The surface covered by the binder lay where a helix ran beside the strands of a small fold, with charged side chains scattered around nonpolar ones and stretches of backbone open to hydrogen bonding. It belonged to a cation transporter from a Chloroflexota bacterium, of which the sequence below may be a single domain. The binder was a nanobody of 122 residues.

Target sequence: MSSTKSNAVPITFKVMGMSCIDCTPLITDYLSAQPGVLEAAADYEGGKVKVTYQPERTSPEDLARAIIASGTSTDWKHEFNPILEPAS

Starting nanobody: QVQLQESGGGSVQPGGSLTLSCAASGYTDSPPTSGWFRQAPGKENEGVAAINIIFGNPTYADSVKGRFTISRDNAKDTVYLRMNSLKPEDTAIYYCASLFMYYSSGDAYSYWGQGTQVTVSS

The predicted pose of the binder on its target:
């Protein structure tokens, strides 16, 4: 399902624990598979994960939990610690 | 209303030590994630250390591993950053931040402190 309506909300997390370049696809692939996630992108250099989501299908809490869970989805444990970026 | 207040910043010589504190007030729930970030002149805000109540093990930026230690005292709602073997490149404004999640509503909010200056120079 594709949505380009005003229901699409961007959110950005600062994520500690992305200690290697391979961490970024781990996070973004996991997020992209979650309900209501339209786009997920990671900036390894900036330590950021940007998500565009549908608020009727998911929430900032679910997204934060998904980032954390993505680190335990493989044989090699990665401890990701998301914090929302400041509003300014 | 949640407020985060950093303290413990200052000027030190290279090789010195400082301990930063981040006291939280205005809430009764423990945040799932707390962390320290820093912004040096001309650079983007970067993560330094984080602690997560789900995993329990701290995470560090490569540049500070072995020198910095994050810890948390839930009884005081305070997060600490112990900084040893400080280098000039550690000079920055240090911010604490905490993510709060509200399970029943699905909301999440992060609060950031106002920052405390750490200067390392000879």
């Amino acid at each position: 399902m594709s949505s380009t309506k005003s229901n699409a909300v961007p959110i950005t997390f600062k994520v500690m624990g992305m200690s290697c370049i391979d961490c970024t696809p781990l996070i973004t692939d996991y997020l992209s598979a979650q309900p209501g996630v339209l786009e997920a992108a990671a900036d390894y250099e900036g330590g950021k994960v940007k998500v565009t989501y549908q608020p009727e299908r998911t929430s900032p809490e679910d997204l934060a939990r998904a980032i954390i869970a993505s680190g335990t989805s493989t044989d090699w444990k990665h401890e990701f610690n998301p914090i929302l970026e400041p509003a300014s | 209303q949640v407020q985060l207040q950093e303290s413990g910043g200052g000027s030190v010589q290279p090789g010195g030590s400082l301990t930063l504190s981040c006291a939280a007030s205005g809430y009764t729930d423990s945040p799932p994630t707390s962390g320290w970030f820093r912004q040096a002149p001309g650079k983007e805000n970067e993560g330094v250390a984080a602690i997560n109540i789900i995993f329990g093990n701290p995470t560090y930026a490569d540049s500070v591993k072995g020198r910095f230690t994050i810890s948390r005292d839930n009884a005081k709602d305070t997060v600490y950053l112990r900084m040893n073997s400080l280098k000039p490149e550690d000079t920055a404004i240090y911010y604490c931040a905490s993510l709060f999640m509200y399970y029943s509503s699905g909301d999440a909010y992060s609060y950031w402190g106002q920052g405390t200056q750490v200067t390392v120079s000879s």

Residues are numbered sequentially along each chain, not by an antibody scheme. All structures were computed, and each outcome reflects a prediction about the interface, not a measured affinity. The starting nanobody could not be placed on the target with confidence, and every round was built on, and compared with, the best design so far.

Round 1 introduced P31L, N52R, Y103R and G106K, and predicted affinity increased. A defined complex appeared. In CDR2, the binder's Arg52 lay against the target's Ile68, formed a salt bridge with Glu79, and hydrogen-bonded to Asn81 and the backbone of Phe80. In CDR3, Lys106 paired with the target's Asp62 and made a backbone hydrogen bond to Ser59. Arg103 only grazed the target, and Leu31 found no lasting partner. Matching positive side chains to acidic sites probably helped, though no change was tested alone. All four were carried forward.

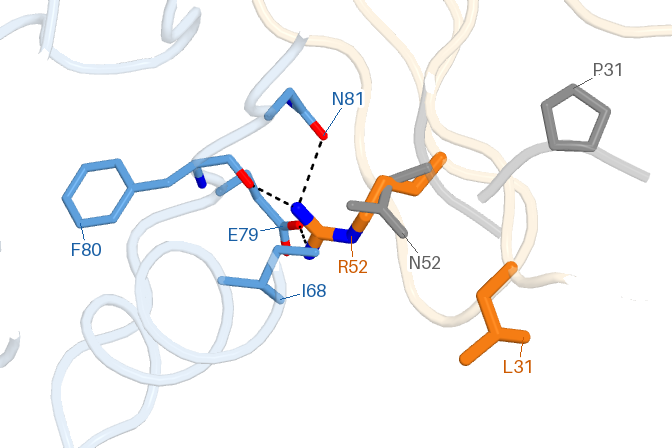
N52R and P31L near Ile68, Glu79, Phe80 and Asn81, with old side chains in gray, new ones in orange and target residues in blue. Only one of the repeated predictions is pictured each time, with dashes for its possible hydrogen bonds; the description keeps to bonds found in a majority of the models.

With S34T and F55Y in round 2, computed binding was essentially unchanged. Thr34 in CDR1 brushed the target's Ile83, as serine had, and neither aromatic residue at binder position 55 held a contact. The added methyl and hydroxyl groups seemed to have little to act on, and neither change was kept.

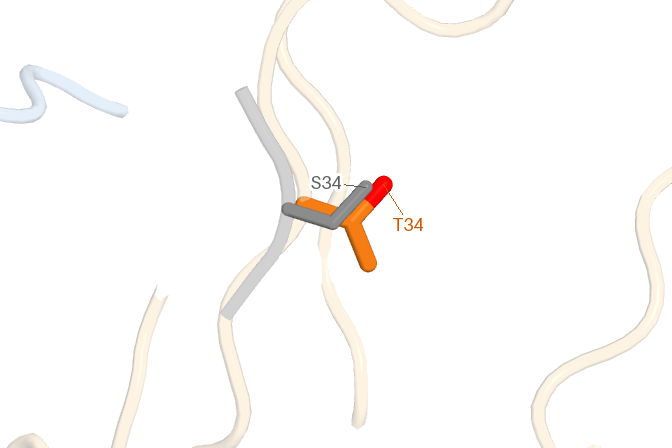
S34T, with no target residue close enough to be drawn.

Round 3 paired F55K with L99F and was predicted to destabilize the complex severely. No reliable pose remained. The binder's Leu99, in CDR3, had nestled against the target's Pro82, Ile83 and Leu84, whereas Phe55 had stood clear. A rigid ring too large for that nonpolar site was therefore the likelier cause, though the new lysine could not be excluded.

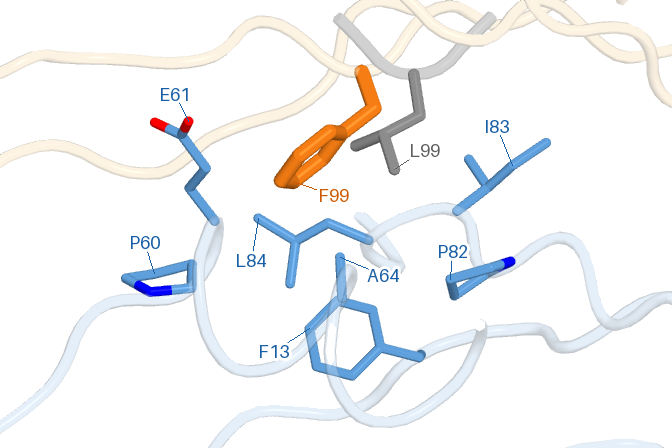
L99F among the target's Phe13, Pro60, Glu61, Ala64, Pro82, Ile83 and Leu84.

In round 4, T59L, M101W and K106E sent computed binding sharply down. The model no longer settled on a binding position. Thr59 had hydrogen-bonded to the target's Asn81, which a leucine side chain cannot do, and flexible Met101 had rested on Glu61 and Ala64 in the helix, where tryptophan may have been too bulky. Glu106 put a negative charge in place of the partner of the target's Asp62. Any of these could have contributed.

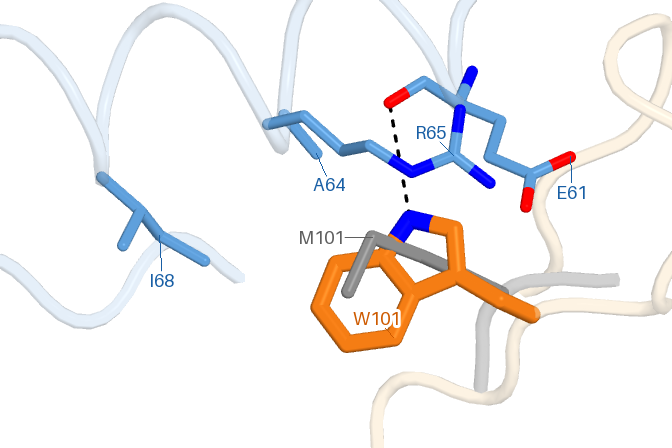
M101W beside the target's Glu61, Ala64, Arg65 and Ile68.

The predicted effect of round 5, N57S with L99G, was strongly negative. The pose became uncertain. The binder's Asn57 had only skimmed the target's Glu79, but glycine at 99 removed the whole side chain that had covered Pro82, Ile83 and Leu84. Lost nonpolar contact and a looser CDR3 offered a plausible explanation.

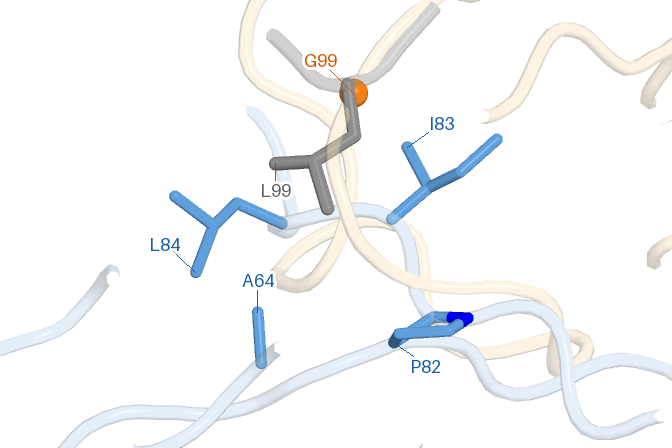
L99G, laid onto the earlier design's pose, near the target's Ala64, Pro82, Ile83 and Leu84.

Round 6 combined G56S, N57T, L99F and S110K, and the modelled interface deteriorated badly. No dependable placement was found. Binder positions 56 and 57 had been marginal, so suspicion fell on CDR3. Phenylalanine again replaced Leu99, and a long, charged lysine replaced Ser110, which had sat against the target's Leu84 and hydrogen-bonded to its backbone.

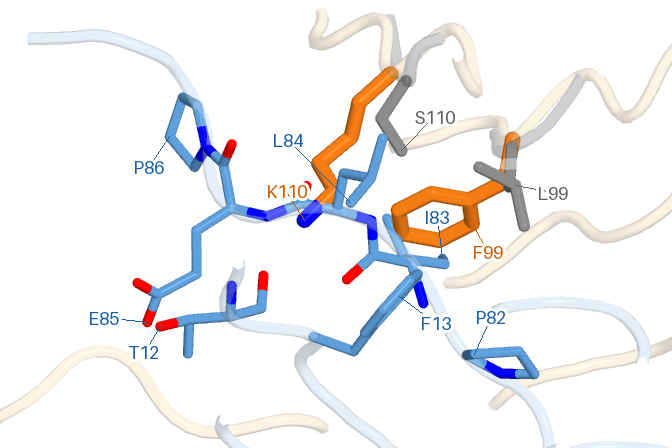
L99F and S110K, laid onto the earlier design's pose, near the target's Phe13 and the stretch from Pro82 to Pro86.

After T33V, D107S and Y109E in round 7, the modelled interface improved. Val33 in CDR1 leaned on the target's Asn81, as threonine had, while binder positions 107 and 109 stayed in glancing contact with Glu61 and Leu84, respectively. The unchanged Asn57 now pressed against the target's Glu79 and gained a backbone hydrogen bond to it. Removing an aspartate near Glu61 may also have eased repulsion, but the contacts singled out no one change. All three were retained.

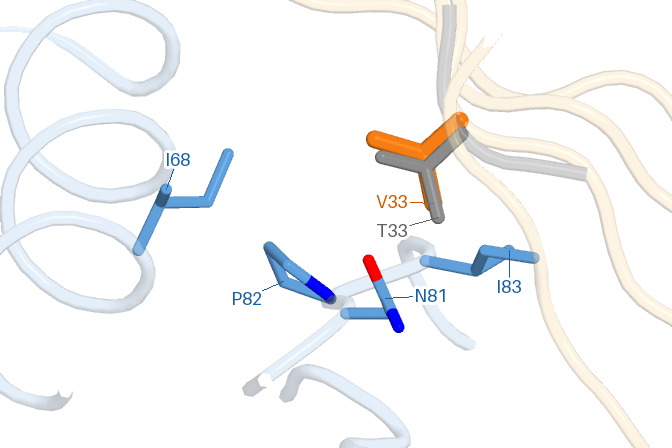
T33V with the target's Ile68, Asn81, Pro82 and Ile83.

Round 8 brought P32E and S98D, which were predicted to stabilize the complex. Pro32 had made no steady contact, but Glu32 reached from CDR1 to form a salt bridge with Arg65 on the target's helix. Asp98, like the serine before it, had no regular partner, and Asn57 lost its recent hold on Glu79. The new charge pair was the most evident source of the gain, and both changes entered the best design so far.

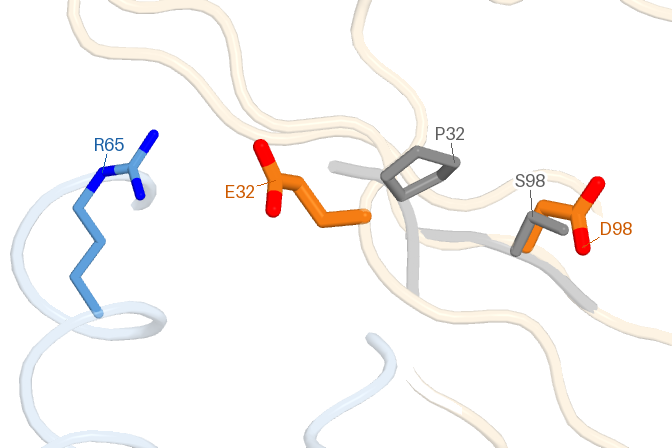
P32E and S98D, shown with the target's Arg65.

When round 9 made N57Y, T59D, K106Q and S110K, predicted affinity decreased steeply. The nanobody had no well-defined place on the target. Lys106 had by then been bridging to the target's Glu61 and Asp62, which neutral glutamine could not do. Aspartate brought a negative charge to where Thr59 had touched Glu79, and Ser110 was again displaced. Tyr57 added bulk at the margin, and the individual effects could not be separated.

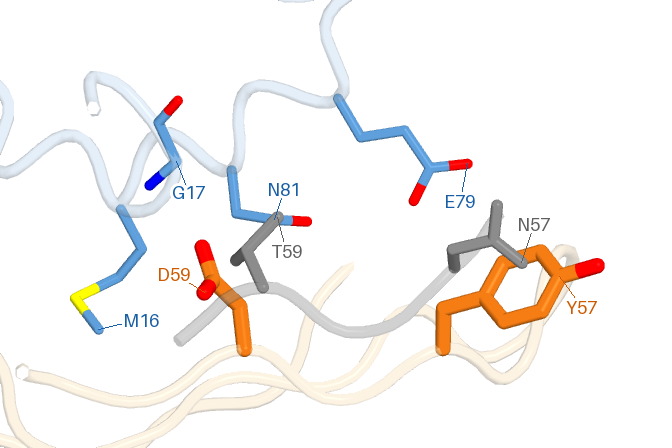
T59D and N57Y near the target's Met16, Gly17, Glu79 and Asn81.

Round 10 tried V33I and R52Q, with a roughly neutral predicted effect. Ile33 added the target's Pro82 to valine's contacts with Asn81 and Ile83. Arg52, which in the best design so far retained only its contact with Ile68, gave way to a glutamine that hydrogen-bonded to Asn81 and the Phe80 backbone instead. Elsewhere, the binder's Phe37 met Met16, while Thr59 left Gly17 and Met101 left Ala64. Gains and losses apparently balanced, so a positive charge at 52 seemed dispensable. Neither change was adopted.

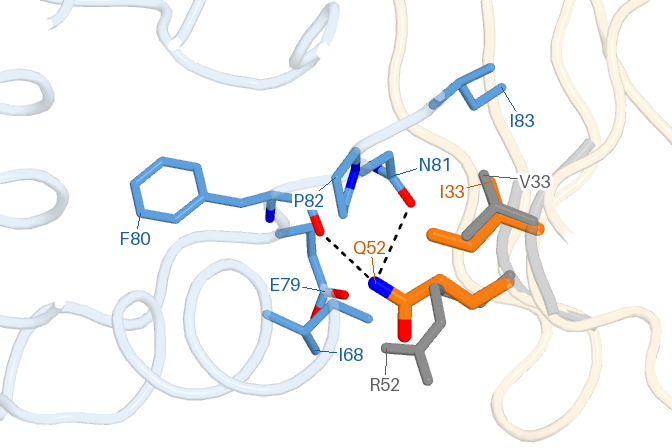
R52Q and V33I beside the target's Ile68 and the stretch from Glu79 to Ile83.

R52L, L99P, R103F and S110K followed in round 11, and computed binding went far down. No trustworthy complex emerged. Phe103 removed a positive charge that had lain close to the target's Arg65, but any relief was evidently outweighed. Proline would have constrained CDR3 where Leu99 had fitted against the target, Leu52 offered no polar tip, and Lys110 lacked serine's compact hydroxyl.

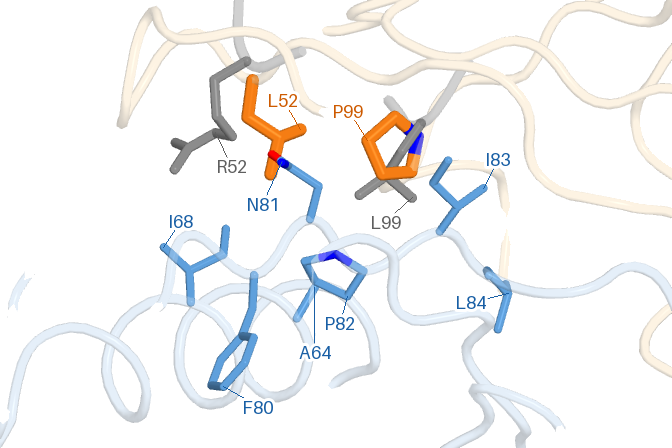
L99P and R52L near the target's Ala64, Ile68 and the stretch from Phe80 to Leu84.

In round 12, the changes were R52K and M101L, and the predicted effect was positive. Lys52 kept the contact with the target's Ile68 while recovering the salt bridge to Glu79 and the hydrogen bonds to Asn81 and the Phe80 backbone. Leu101 covered Glu61, Ala64 and Arg65, as methionine had. Lysine's nonpolar stem and compact charged tip seemed well suited to this mixed site, although leucine may have contributed too. Both were carried forward.

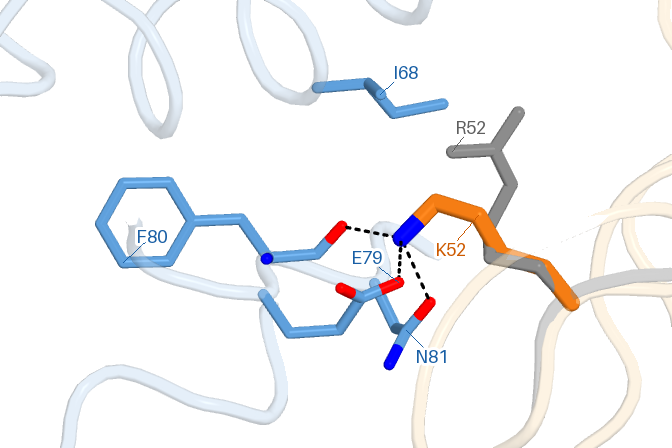
R52K with the target's Ile68, Glu79, Phe80 and Asn81.

Round 13 made L99V and R103N, and predicted affinity decreased greatly. A pose survived, showing what had been lost. The shorter Val99 reached only the target's Ile83, giving up Pro82 and Leu84, and the binder's Ala97 and Trp112 also came away from Ile83. Asn103 removed the like charge near Arg65, and Lys106 gained a salt bridge to Glu61, but these did not compensate. The pattern suggested that Leu99 helped seat its neighbours against the strand.

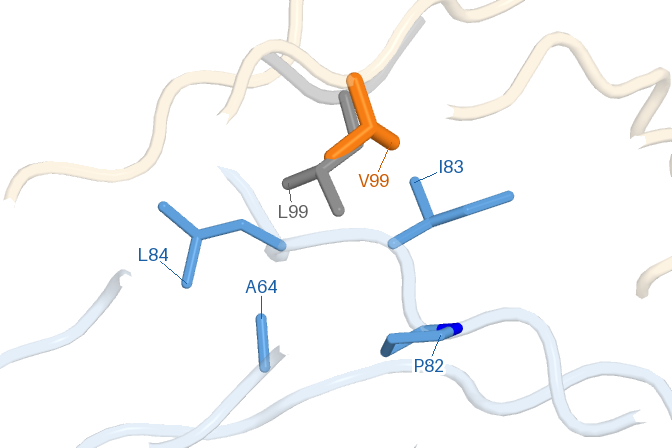
L99V facing the target's Ala64, Pro82, Ile83 and Leu84.

The changes of round 14, V33L, K52L, L99V and S110R, were predicted to destabilize the complex greatly. Its geometry could no longer be resolved. Besides shortening residue 99 again, they removed the polar bonds of Lys52 and put a bulky arginine where Ser110 had met the target's Leu84. Leucine also altered the shape that Val33 had presented to Asn81 and Ile83.

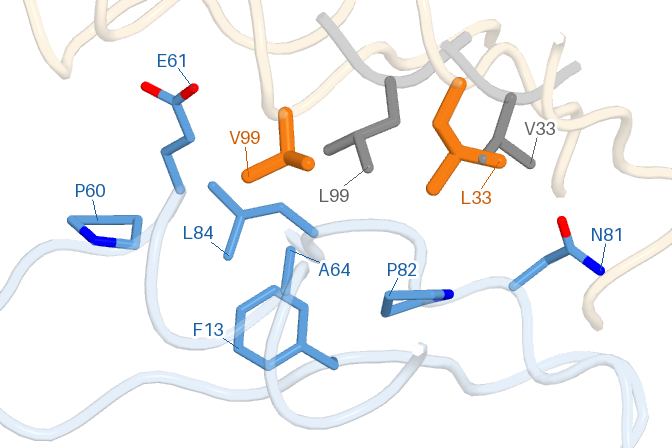
L99V and V33L among target residues including Phe13, Ala64, Asn81, Pro82 and Leu84.

With G35K, G56K, E109Y and S110F in round 15, the modelled interface deteriorated markedly. The binding position was left in doubt. Lysines replaced glycines that had just skirted the target's Ile83 and Glu79, where space or backbone flexibility may have mattered. Phe110 could not reproduce serine's side-chain hydrogen bonding at Leu84. Tyr109 was a less likely culprit, having been present in earlier designs with a defined pose.

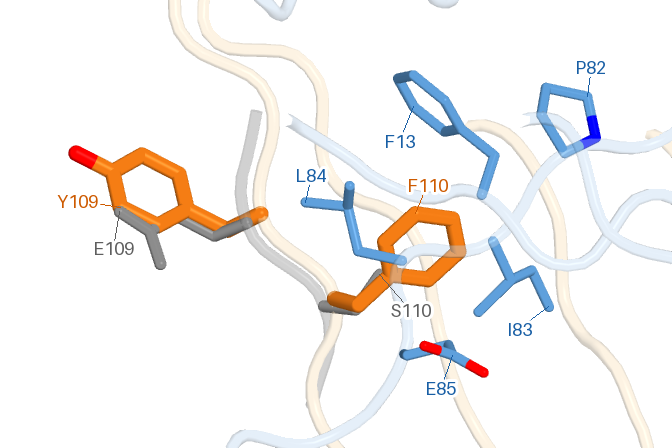
S110F and E109Y, laid onto the earlier design's pose, near the target's Phe13, Pro82, Ile83, Leu84 and Glu85.

Round 16 introduced T59I and S105T, and predicted affinity held about level. Ile59 gave up threonine's hydrogen bond to the target's Asn81 and its contact with Gly17, but stayed against Glu79 and reached Met16. The binder's Lys52 gained contact with Asn81, while position 105 remained unengaged. Nonpolar contact could apparently substitute for the hydrogen bond, which made its loss a weak explanation for round 4. The best design so far stayed as it was.

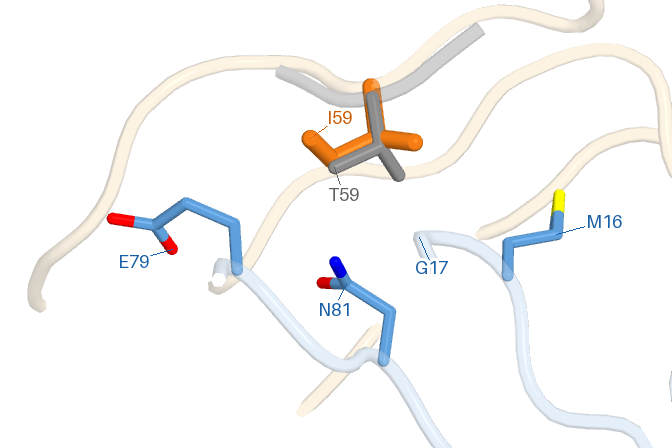
T59I beside the target's Met16, Gly17, Glu79 and Asn81.

For K52L and L101D in round 17, the predicted effect was heavily negative. No convincing pose was obtained. Leu52 could make none of lysine's polar bonds to the target's Glu79, Phe80 and Asn81. Asp101 placed a short, charged side chain where leucine had covered Ala64, next to the target's acidic Glu61. Either mismatch might have been enough.

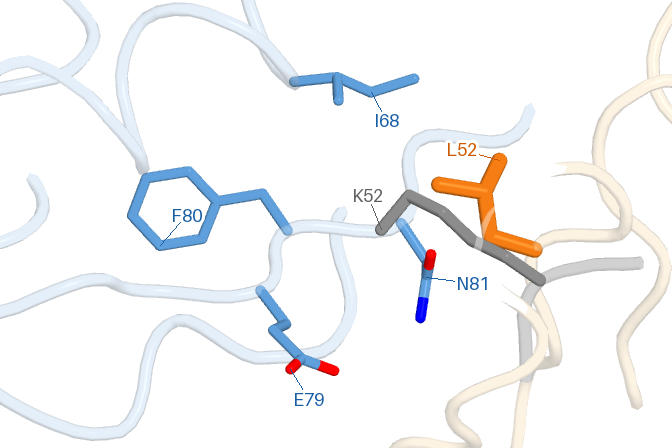
K52L with the target's Ile68, Glu79, Phe80 and Asn81.

The best design overall was that of round 12, which accumulated the changes from rounds 1, 7, 8 and 12. Its predicted binding was far better than that of the start, although the modelled interface was only moderately confident.

Final nanobody: QVQLQESGGGSVQPGGSLTLSCAASGYTDSLEVSGWFRQAPGKENEGVAAIKIIFGNPTYADSVKGRFTISRDNAKDTVYLRMNSLKPEDTAIYYCADLFLYRSSKSAESYWGQGTQVTVSS

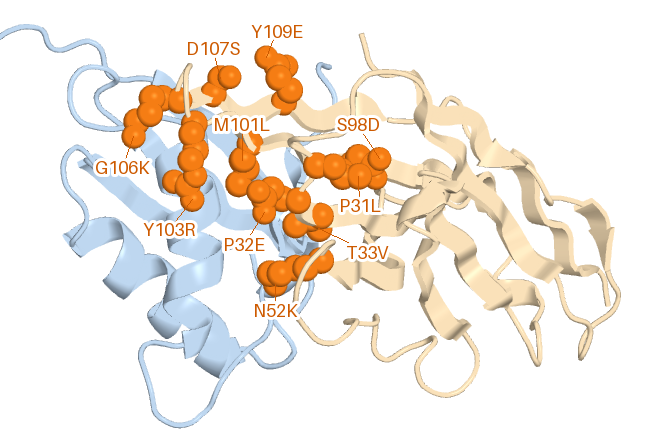
The whole final complex, with the target in pale blue, the binder in pale orange and side chains that differ from the start as orange spheres.

The predictions favored a binder that fitted closely along the target's Pro82, Ile83 and Leu84. Leu99 was central there, supported by Val33, Ala97 and the framework residues Phe37 and Trp112, while the small Ser110 and Trp112 hydrogen-bonded to the Leu84 backbone. On the helix, they favored a medium-sized nonpolar residue at binder position 101 over Ala64, flanked by complementary charges: Glu32 for the target's Arg65 and Lys106 for its Asp62. Position 52 was best served by a long side chain with a hydrogen-bonding tip for Phe80 and Asn81, with the lysine of the final design also reaching Ile68 and Glu79. Position 59 accepted threonine or isoleucine.

The predictions argued against enlarging, shortening or stiffening Leu99, putting a large residue at 110 or leucine at 52, placing tryptophan or aspartate at 101, and removing the positive charge at 106. Each of these came with other changes, so the warnings remained inferences, best supported at positions 99 and 110, where different replacements repeatedly accompanied large losses in computed binding.